# Side-chain substitutions in a minibinder for 4-carboxymuconolactone decarboxylase

Target, bacterial 4-carboxymuconolactone decarboxylase: MPGRRQRTAQGDPFLAPFFETVIEHVWGGVWNRPGLDLKYRSLVVVSVLAATGHNQELKTHLRGALNLGWTVDELREALLQVGAYAGFSAAHEALDVLSEIVTPG

Starting binder, 89 residues: PSKEEVKRELRRTKNMLLEVIEYFRTDLEQMDPKERKEFQKLMLRVMARILRKAAEKSGGDPEVEKLLDEYIEELRKRQEKIRKEIEAQ

Modelled complex:
Amino acid sequence: MPGRRQRTAQGDPFLAPFFETVIEHVWGGVWNRPGLDLKYRSLVVVSVLAATGHNQELKTHLRGALNLGWTVDELREALLQVGAYAGFSAAHEALDVLSEIVTPG
Amino acid sequence: PSKEEVKRELRRTKNMLLEVIEYFRTDLEQMDPKERKEFQKLMLRVMARILRKAAEKSGGDPEVEKLLDEYIEELRKRQEKIRKEIEAQ
């Protein structure tokens, strides 16, 4: 079987020191700051990842944004907004990621 | 910082970490059970370190240390609850 296992990057022991560093400093240091609620921080993250084409990480953060209460319609509008300033190709790729999350199969 | 300021920061941090636990629910659903357990162990280890750093600002105040232990346990229980919900699906 190609691919072998369905291990995510988060579950890979080789990457554990990296994820520990990210969680401690990004979440513990930036997300943990007062002054902006987590929901809105997630929208900023989604926007940056979409604009820069980091679609593997974008998938995780779109799921996270939905879990914080953003709707699919709101995220689609946010990605269209990103496209207006970062380019239509970036928006298209990001919208494909969102589509995959909400219409698996 | 005063003891009350440290306690407020600790509570705010714990509440943020509870939101982070929920944030990753859908990714946990995509993992096999072994990956899920390993990721949750990693998360709890780092979340406890984050809380401990906030609590250290009190200089070892016993009331703050008691809250720290209670909050770490609260995070652990939330992770267990989510894991059980996923595995019951």

The site was mostly helical. Binder helix 1 lay across target Trp27, Trp31, Asn32, Leu38 and the stretch from Thr60 to Leu68. Binder helix 2 ran from target Arg7 and Gln10 to a surface bearing Phe19, Ile23 and the acids Glu20 and Glu24.

All structures and binding outcomes here came from computation, and none was measured. Each mutant was built from, and compared with, the best design so far, called the reference. Substitutions always refer to the binder.

1. Tyr23Glu replaced a helix 1 ring that lay among target Trp27, Trp31, Ser42, His61, Gly64 and Leu68. The tyrosine also hydrogen-bonded to His61 and to the backbone of Asn67. Predicted affinity decreased sharply, and the model could not place the mutant reliably. A carboxylate is costly to remove from water, and it probably could not stand in for a ring in this largely nonpolar pocket.

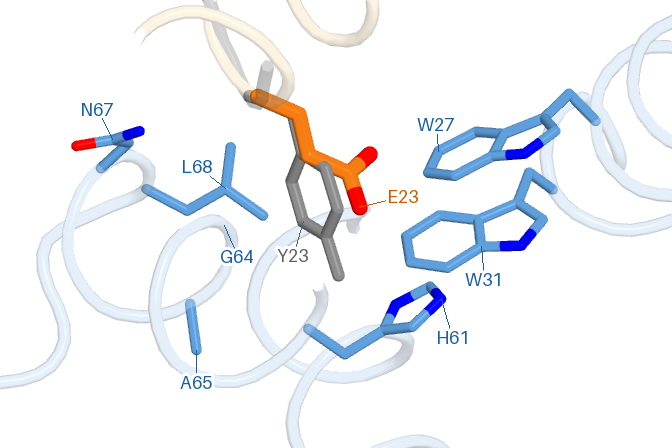
Tyr23Glu overlaid on the reference pose near target Trp27, Trp31 and His61, with the old side chain gray, the new one orange and target residues blue. Dashes in these pictures mark polar contacts in a single prediction; the discussion ignores those that don't recur across predictions.

2. Met16Phe changed a helix 1 residue that touched target Asn32 and Leu38. The mutant was a better predicted binder and became the reference. Phe16 kept both neighbors and also reached target Trp27 and Trp31, suggesting that a broad, rigid ring covered this aromatic patch more fully than methionine. The gain came although binder Thr13 lost its hydrogen bond to target Asn32 and binder Tyr23 lost touch with target Ser42.

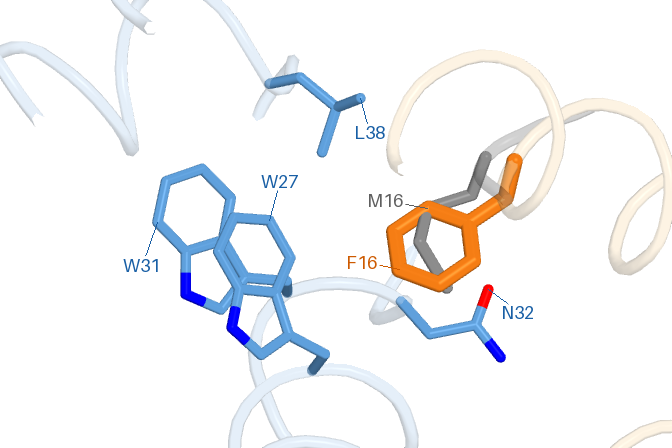
Met16Phe beside target Trp27, Trp31, Asn32 and Leu38.

3. Gln30Leu altered a residue at the end of helix 1 that rested against target Arg63. Predicted affinity increased, and Leu30 was carried forward with Phe16. The leucine met the same arginine, while binder Tyr23 regained contact with target Ser42. Arginine has a hydrocarbon stem beneath its charged tip, and leucine may have suited that stem better than a polar amide did.

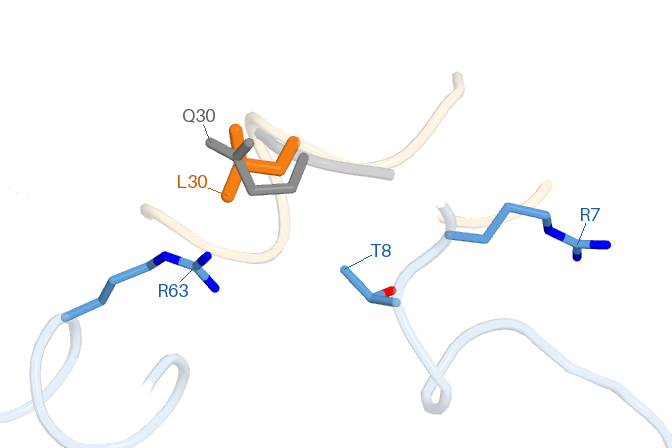
Gln30Leu with target Arg7, Thr8 and Arg63.

4. Glu19Lys reversed the charge of a helix 1 residue lying against target Leu38. By the model, the mutant was about as likely to bind as the reference, which kept Glu19. Lysine also touched Leu38, so the contact probably depended on the methylene groups common to both side chains rather than on charge.

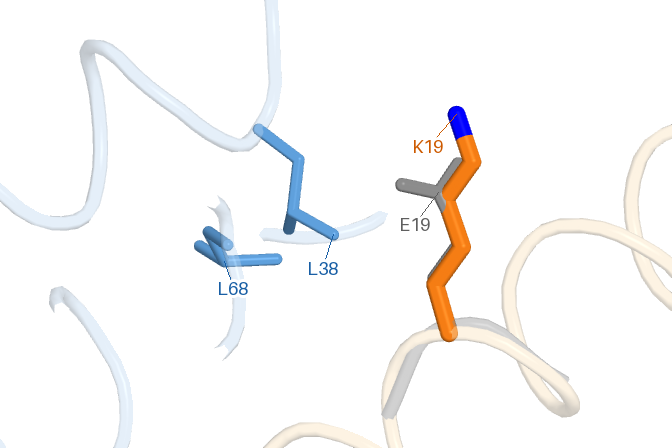
Glu19Lys near target Leu38 and Leu68.

5. Phe39Tyr and Ile50Gln were made together in helix 2, where Phe39 touched target Gln10 and Ile50 covered target Glu24 and Gly28. The result was a much poorer predicted binder. Tyr39 held no persistent contact, and Gln50 only grazed the isoleucine's former partners. Binder Leu42 also came away from target Ala16 and Phe19, and binder Arg49 lost a salt bridge to target Glu20. Added polarity may have loosened the helix, although the effects of the two substitutions could not be separated.

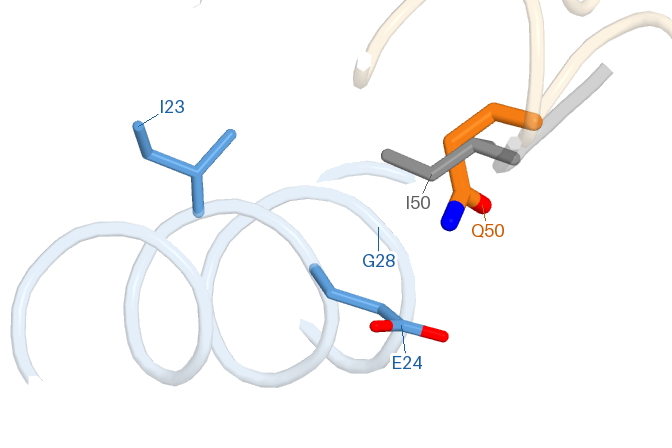
Ile50Gln beside target Ile23, Glu24 and Gly28.

6. Tyr23Leu was combined with Glu35Asp. The tyrosine occupied the pocket by target Trp27 and His61, whereas Glu35, in helix 2, only brushed target Arg7, Thr8 and Gly11. This mutant was far less likely to bind, by the model, and had no dependable pose. Leucine is nonpolar but lacks a flat ring and hydrogen-bonding groups, making it the likelier cause, though Asp35 may have contributed.

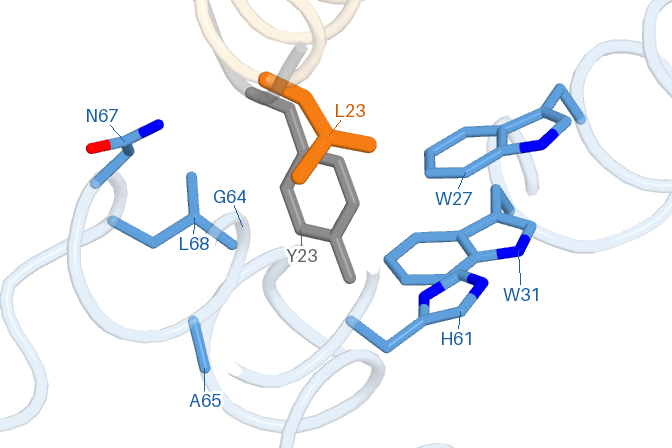
Tyr23Leu overlaid on the reference pose among target Trp27, Trp31, His61 and Leu68.

7. Phe24Asp and Arg45Thr changed both helices. Phe24 lay against target Trp27 and Thr60, and Arg45 formed a salt bridge with target Glu20. A large decrease in predicted affinity followed, and the binder's position became uncertain. The mutant put a charge where a nonpolar ring had been and also removed a complementary charge, so either change could have been responsible.

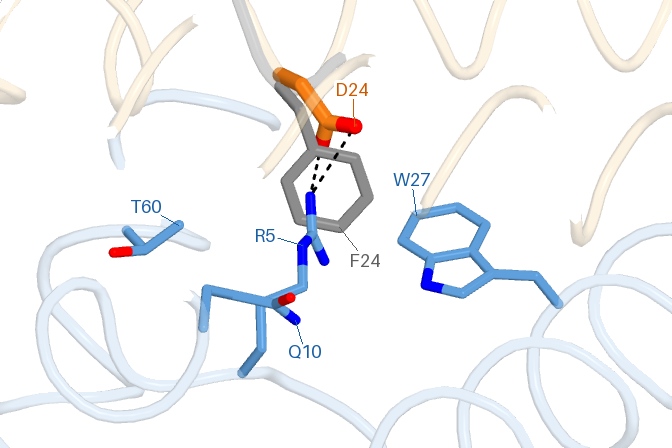
Phe24Asp with target Arg5, Gln10, Trp27 and Thr60.

8. Asp27Met replaced a helix 1 residue that hydrogen-bonded to target Gln10 and Thr60 and formed a salt bridge with target Arg63. The mutant was a far poorer predicted binder. Methionine kept only a contact with Gln10. Binder Glu22 and Tyr23 lost their backbone hydrogen bonds with target Asn67, and binder Phe24 left target Thr60, although binder Phe39 reached target Phe19. The carboxylate had apparently held helix 1 in place through polar bonds that methionine could not supply.

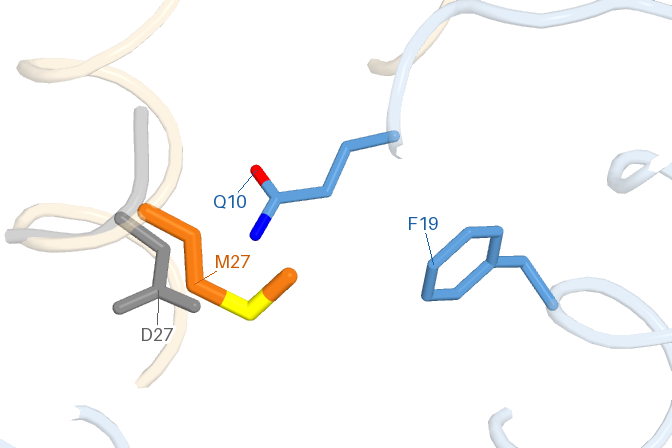
Asp27Met near target Gln10 and Phe19, with the reference binder overlaid on the mutant pose.

9. Tyr23His put a smaller ring in place of the tyrosine that spanned the pocket from target Trp31 to Leu68. Predicted affinity was essentially unchanged, and Tyr23 was retained. Histidine still touched target Trp27, His61, Gly64 and Leu68 and bonded to the Asn67 backbone, while binder Phe39 gained contact with target Ile23. The contacts with Trp31 and Ser42 and the hydrogen bond to His61 were gone. A flat ring able to donate a hydrogen bond therefore seemed sufficient.

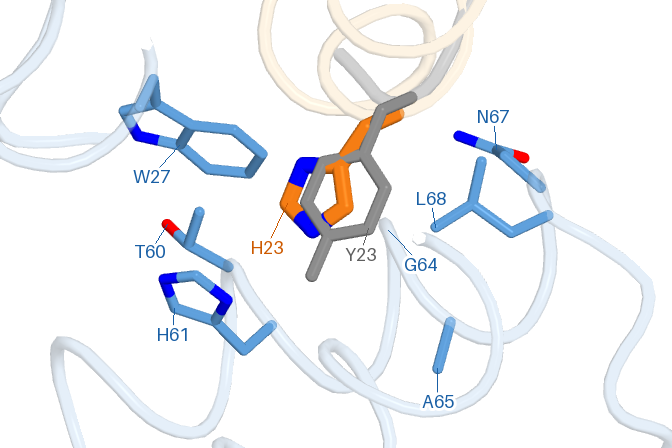
Tyr23His among target Trp27, His61, Gly64, Asn67 and Leu68.

10. Tyr23Asp was paired with Met31Ile, which changed a residue in the loop between the helices. Tyr23 sat against target Trp27 and His61, and Met31 touched target Gln10. The model rated this mutant much less likely to bind and docked it differently. Asp23 hydrogen-bonded to target Thr60 but lay near the like charge of target Glu57, and Ile31 met target Phe19. Loss of the ring plausibly drove the shift, although Ile31 was not tested alone.

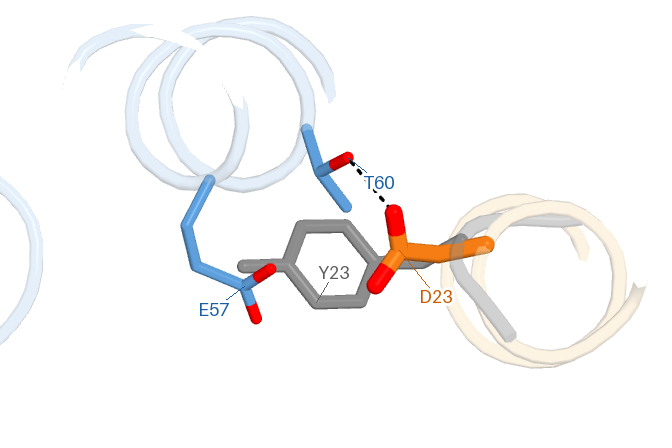
Tyr23Asp near target Glu57 and Thr60, with the reference binder overlaid on the mutant pose.

11. Tyr23Asn exchanged the ring beside target Trp27, Trp31 and His61 for a short, neutral amide. Predicted affinity decreased greatly, and no reliable pose emerged. Asparagine can donate hydrogen bonds and carries no charge, so the result suggested that the pocket also needed the surface of a ring.

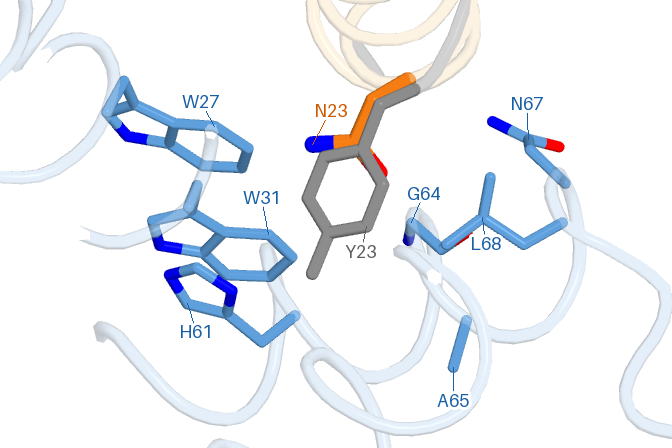
Tyr23Asn overlaid on the reference pose near target Trp27, Trp31, His61 and Asn67.

12. Glu22Phe and Val46Ala were introduced together. Glu22, in helix 1, made a backbone hydrogen bond with target Asn67, and Val46, in helix 2, touched target Glu20, Ile23 and Glu24. The mutant was more likely to bind, by the model, and became the reference. Phe22 kept the hydrogen bond and also leaned on Asn67, while Ala46 retained Ile23 and Glu24. Binder Asp27, Met31 and Phe39 gained contacts with target Thr8, Gly11 and Phe19, respectively. The smaller alanine may have let the binder settle closer, but this mutant alone could not apportion the gain.

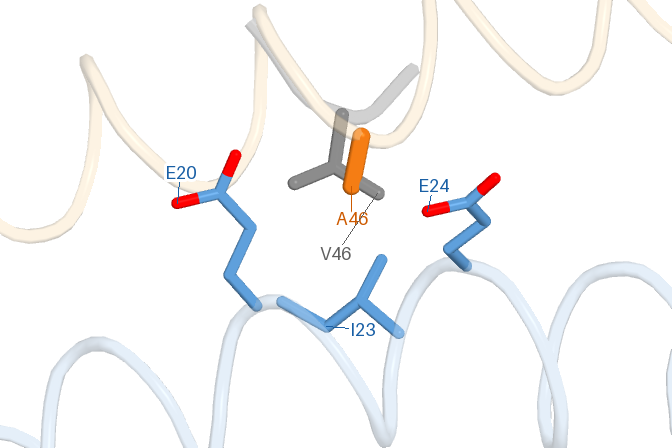
Val46Ala facing target Glu20, Ile23 and Glu24.

13. Phe24Lys placed a positive charge where the helix 1 ring met target Trp27 and Thr60. The mutant proved a much poorer predicted binder. It adopted another pose, in which Lys24 formed a salt bridge with target Glu57. That ion pair apparently could not make up for the lost nonpolar packing.

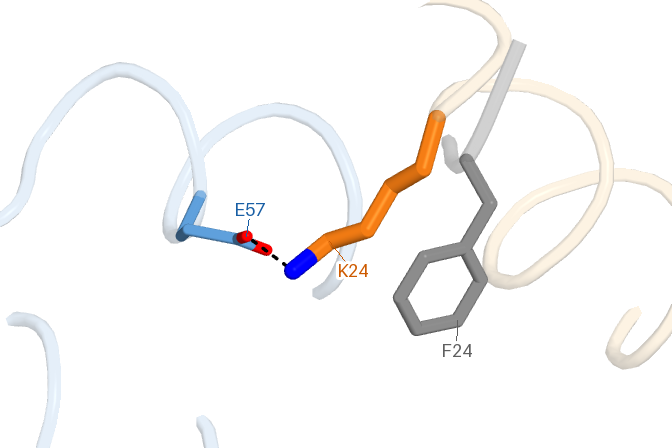
Phe24Lys with target Glu57, with the reference binder overlaid on the mutant pose.

14. Ala46Glu lengthened the helix 2 side chain that faced target Ile23 and Glu24. Predicted affinity decreased steeply. Glu46 still touched Ile23 but brought its charge close to target Glu20. Although binder Lys53 gained a salt bridge to target Glu24, binder Asp27 lost its links to target Thr8 and Gln10, and binder Met31 also left Gln10. Repulsion and added bulk probably combined to displace the binder.

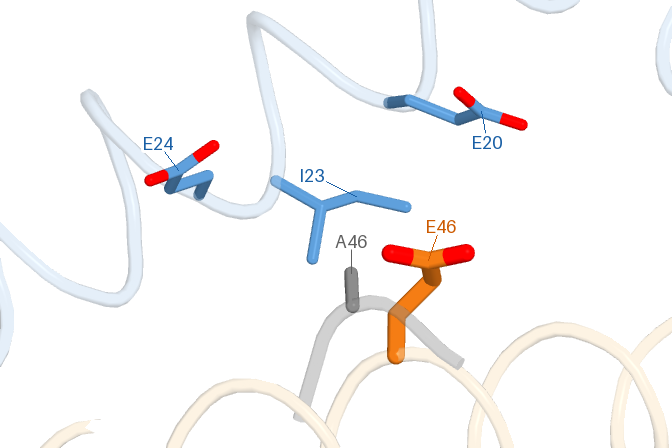
Ala46Glu beside target Glu20, Ile23 and Glu24.

15. Phe22Glu restored the original residue in place of the ring that leaned on target Asn67. The mutant was neither a better nor a poorer predicted binder, and the reference kept Phe22. Glutamate preserved the backbone hydrogen bond without the ring's packing. Because this mutant still carried Ala46, it pointed to Val46Ala as the main source of the gain in mutant 12.

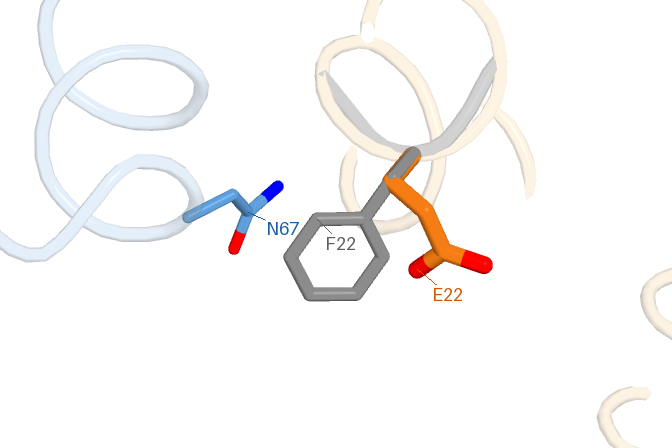
Phe22Glu next to target Asn67.

16. Tyr23Asp was made with Asp32Glu. The tyrosine filled the pocket lined by target Trp27 and His61, and Asp32, in the binder's loop, formed a salt bridge with target Arg7. By the model, binding became far less likely. Neither new residue kept a lasting contact. Binder Glu19 and Phe22 parted from target Leu38 and Asn67, while binder Arg12 and Thr13 met target Pro34 and Asn32. Earlier mutants made the missing ring the likelier cause, but the lost salt bridge may also have mattered.

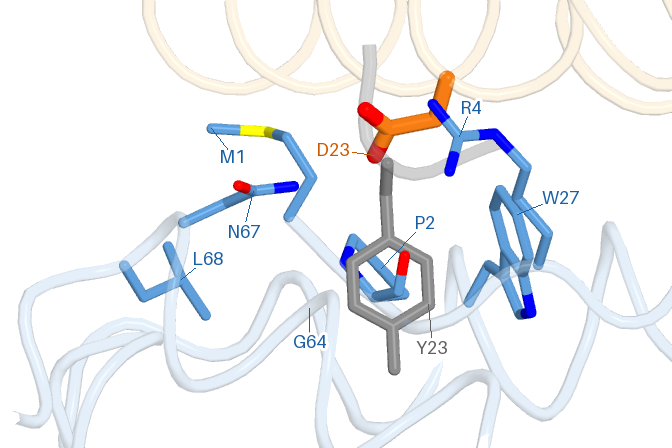
Tyr23Asp with target residues including Trp27, Gly64, Asn67 and Leu68.

17. Phe24Glu substituted an acid for the ring that contacted target Trp27 and Thr60. Predicted affinity decreased by a wide margin. Glu24 of the binder found no stable partner, and binder Phe22, Tyr23 and Asp27 lost interactions with target Asn67, Ser42 and Thr8, respectively. Since charges of both signs had fared badly, this position probably needed nonpolar surface.

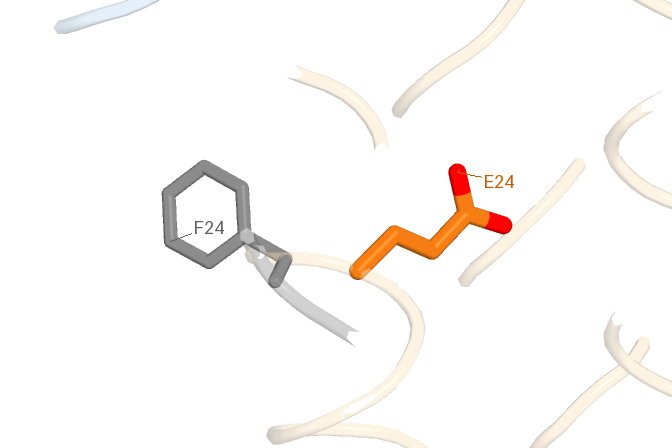
Phe24Glu, with the reference binder overlaid on the mutant pose.

The best design overall was mutant 12, which carried Met16Phe, Glu22Phe, Gln30Leu and Val46Ala. It was a far better predicted binder than the starting design, and its interface was modelled with confidence.

Final binder: PSKEEVKRELRRTKNFLLEVIFYFRTDLELMDPKERKEFQKLMLRAMARILRKAAEKSGGDPEVEKLLDEYIEELRKRQEKIRKEIEAQ

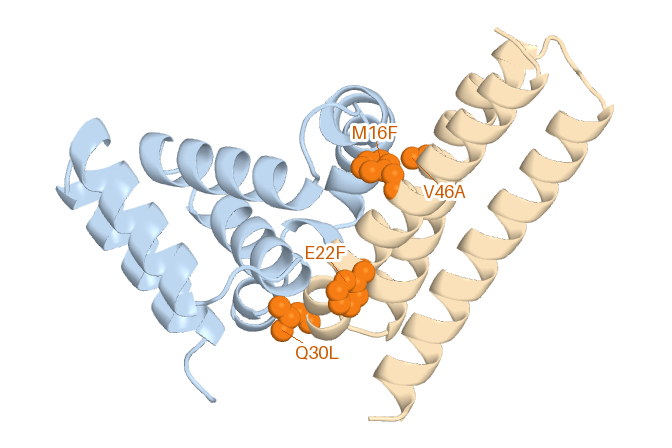
The final complex, with the target pale blue, the binder pale orange and side chains that differ from the start as orange spheres.

For this target, the predictions favored a cluster of aromatic binder residues around target Trp27: phenylalanine at 16, phenylalanine at 24, and tyrosine or histidine at 23, where the ring could also bond to target Asn67. Further along helix 1, they favored aspartate at binder position 27 for the polar group of target Gln10, Thr60 and Arg63, and leucine at 30 against the arginine. On helix 2, the preferred arrangement was a small alanine at 46, with Arg45 and Arg49 facing the target's acids and nonpolar residues at 39 and 50, though the evidence beyond position 46 came only from paired substitutions and modelled contacts. Binder positions 19 and 22 tolerated the alternatives tried. The predictions argued against nonaromatic residues at binder position 23, a charge at 24, loss of the carboxylate at 27, and an acid at 46 beside target Glu20 and Glu24.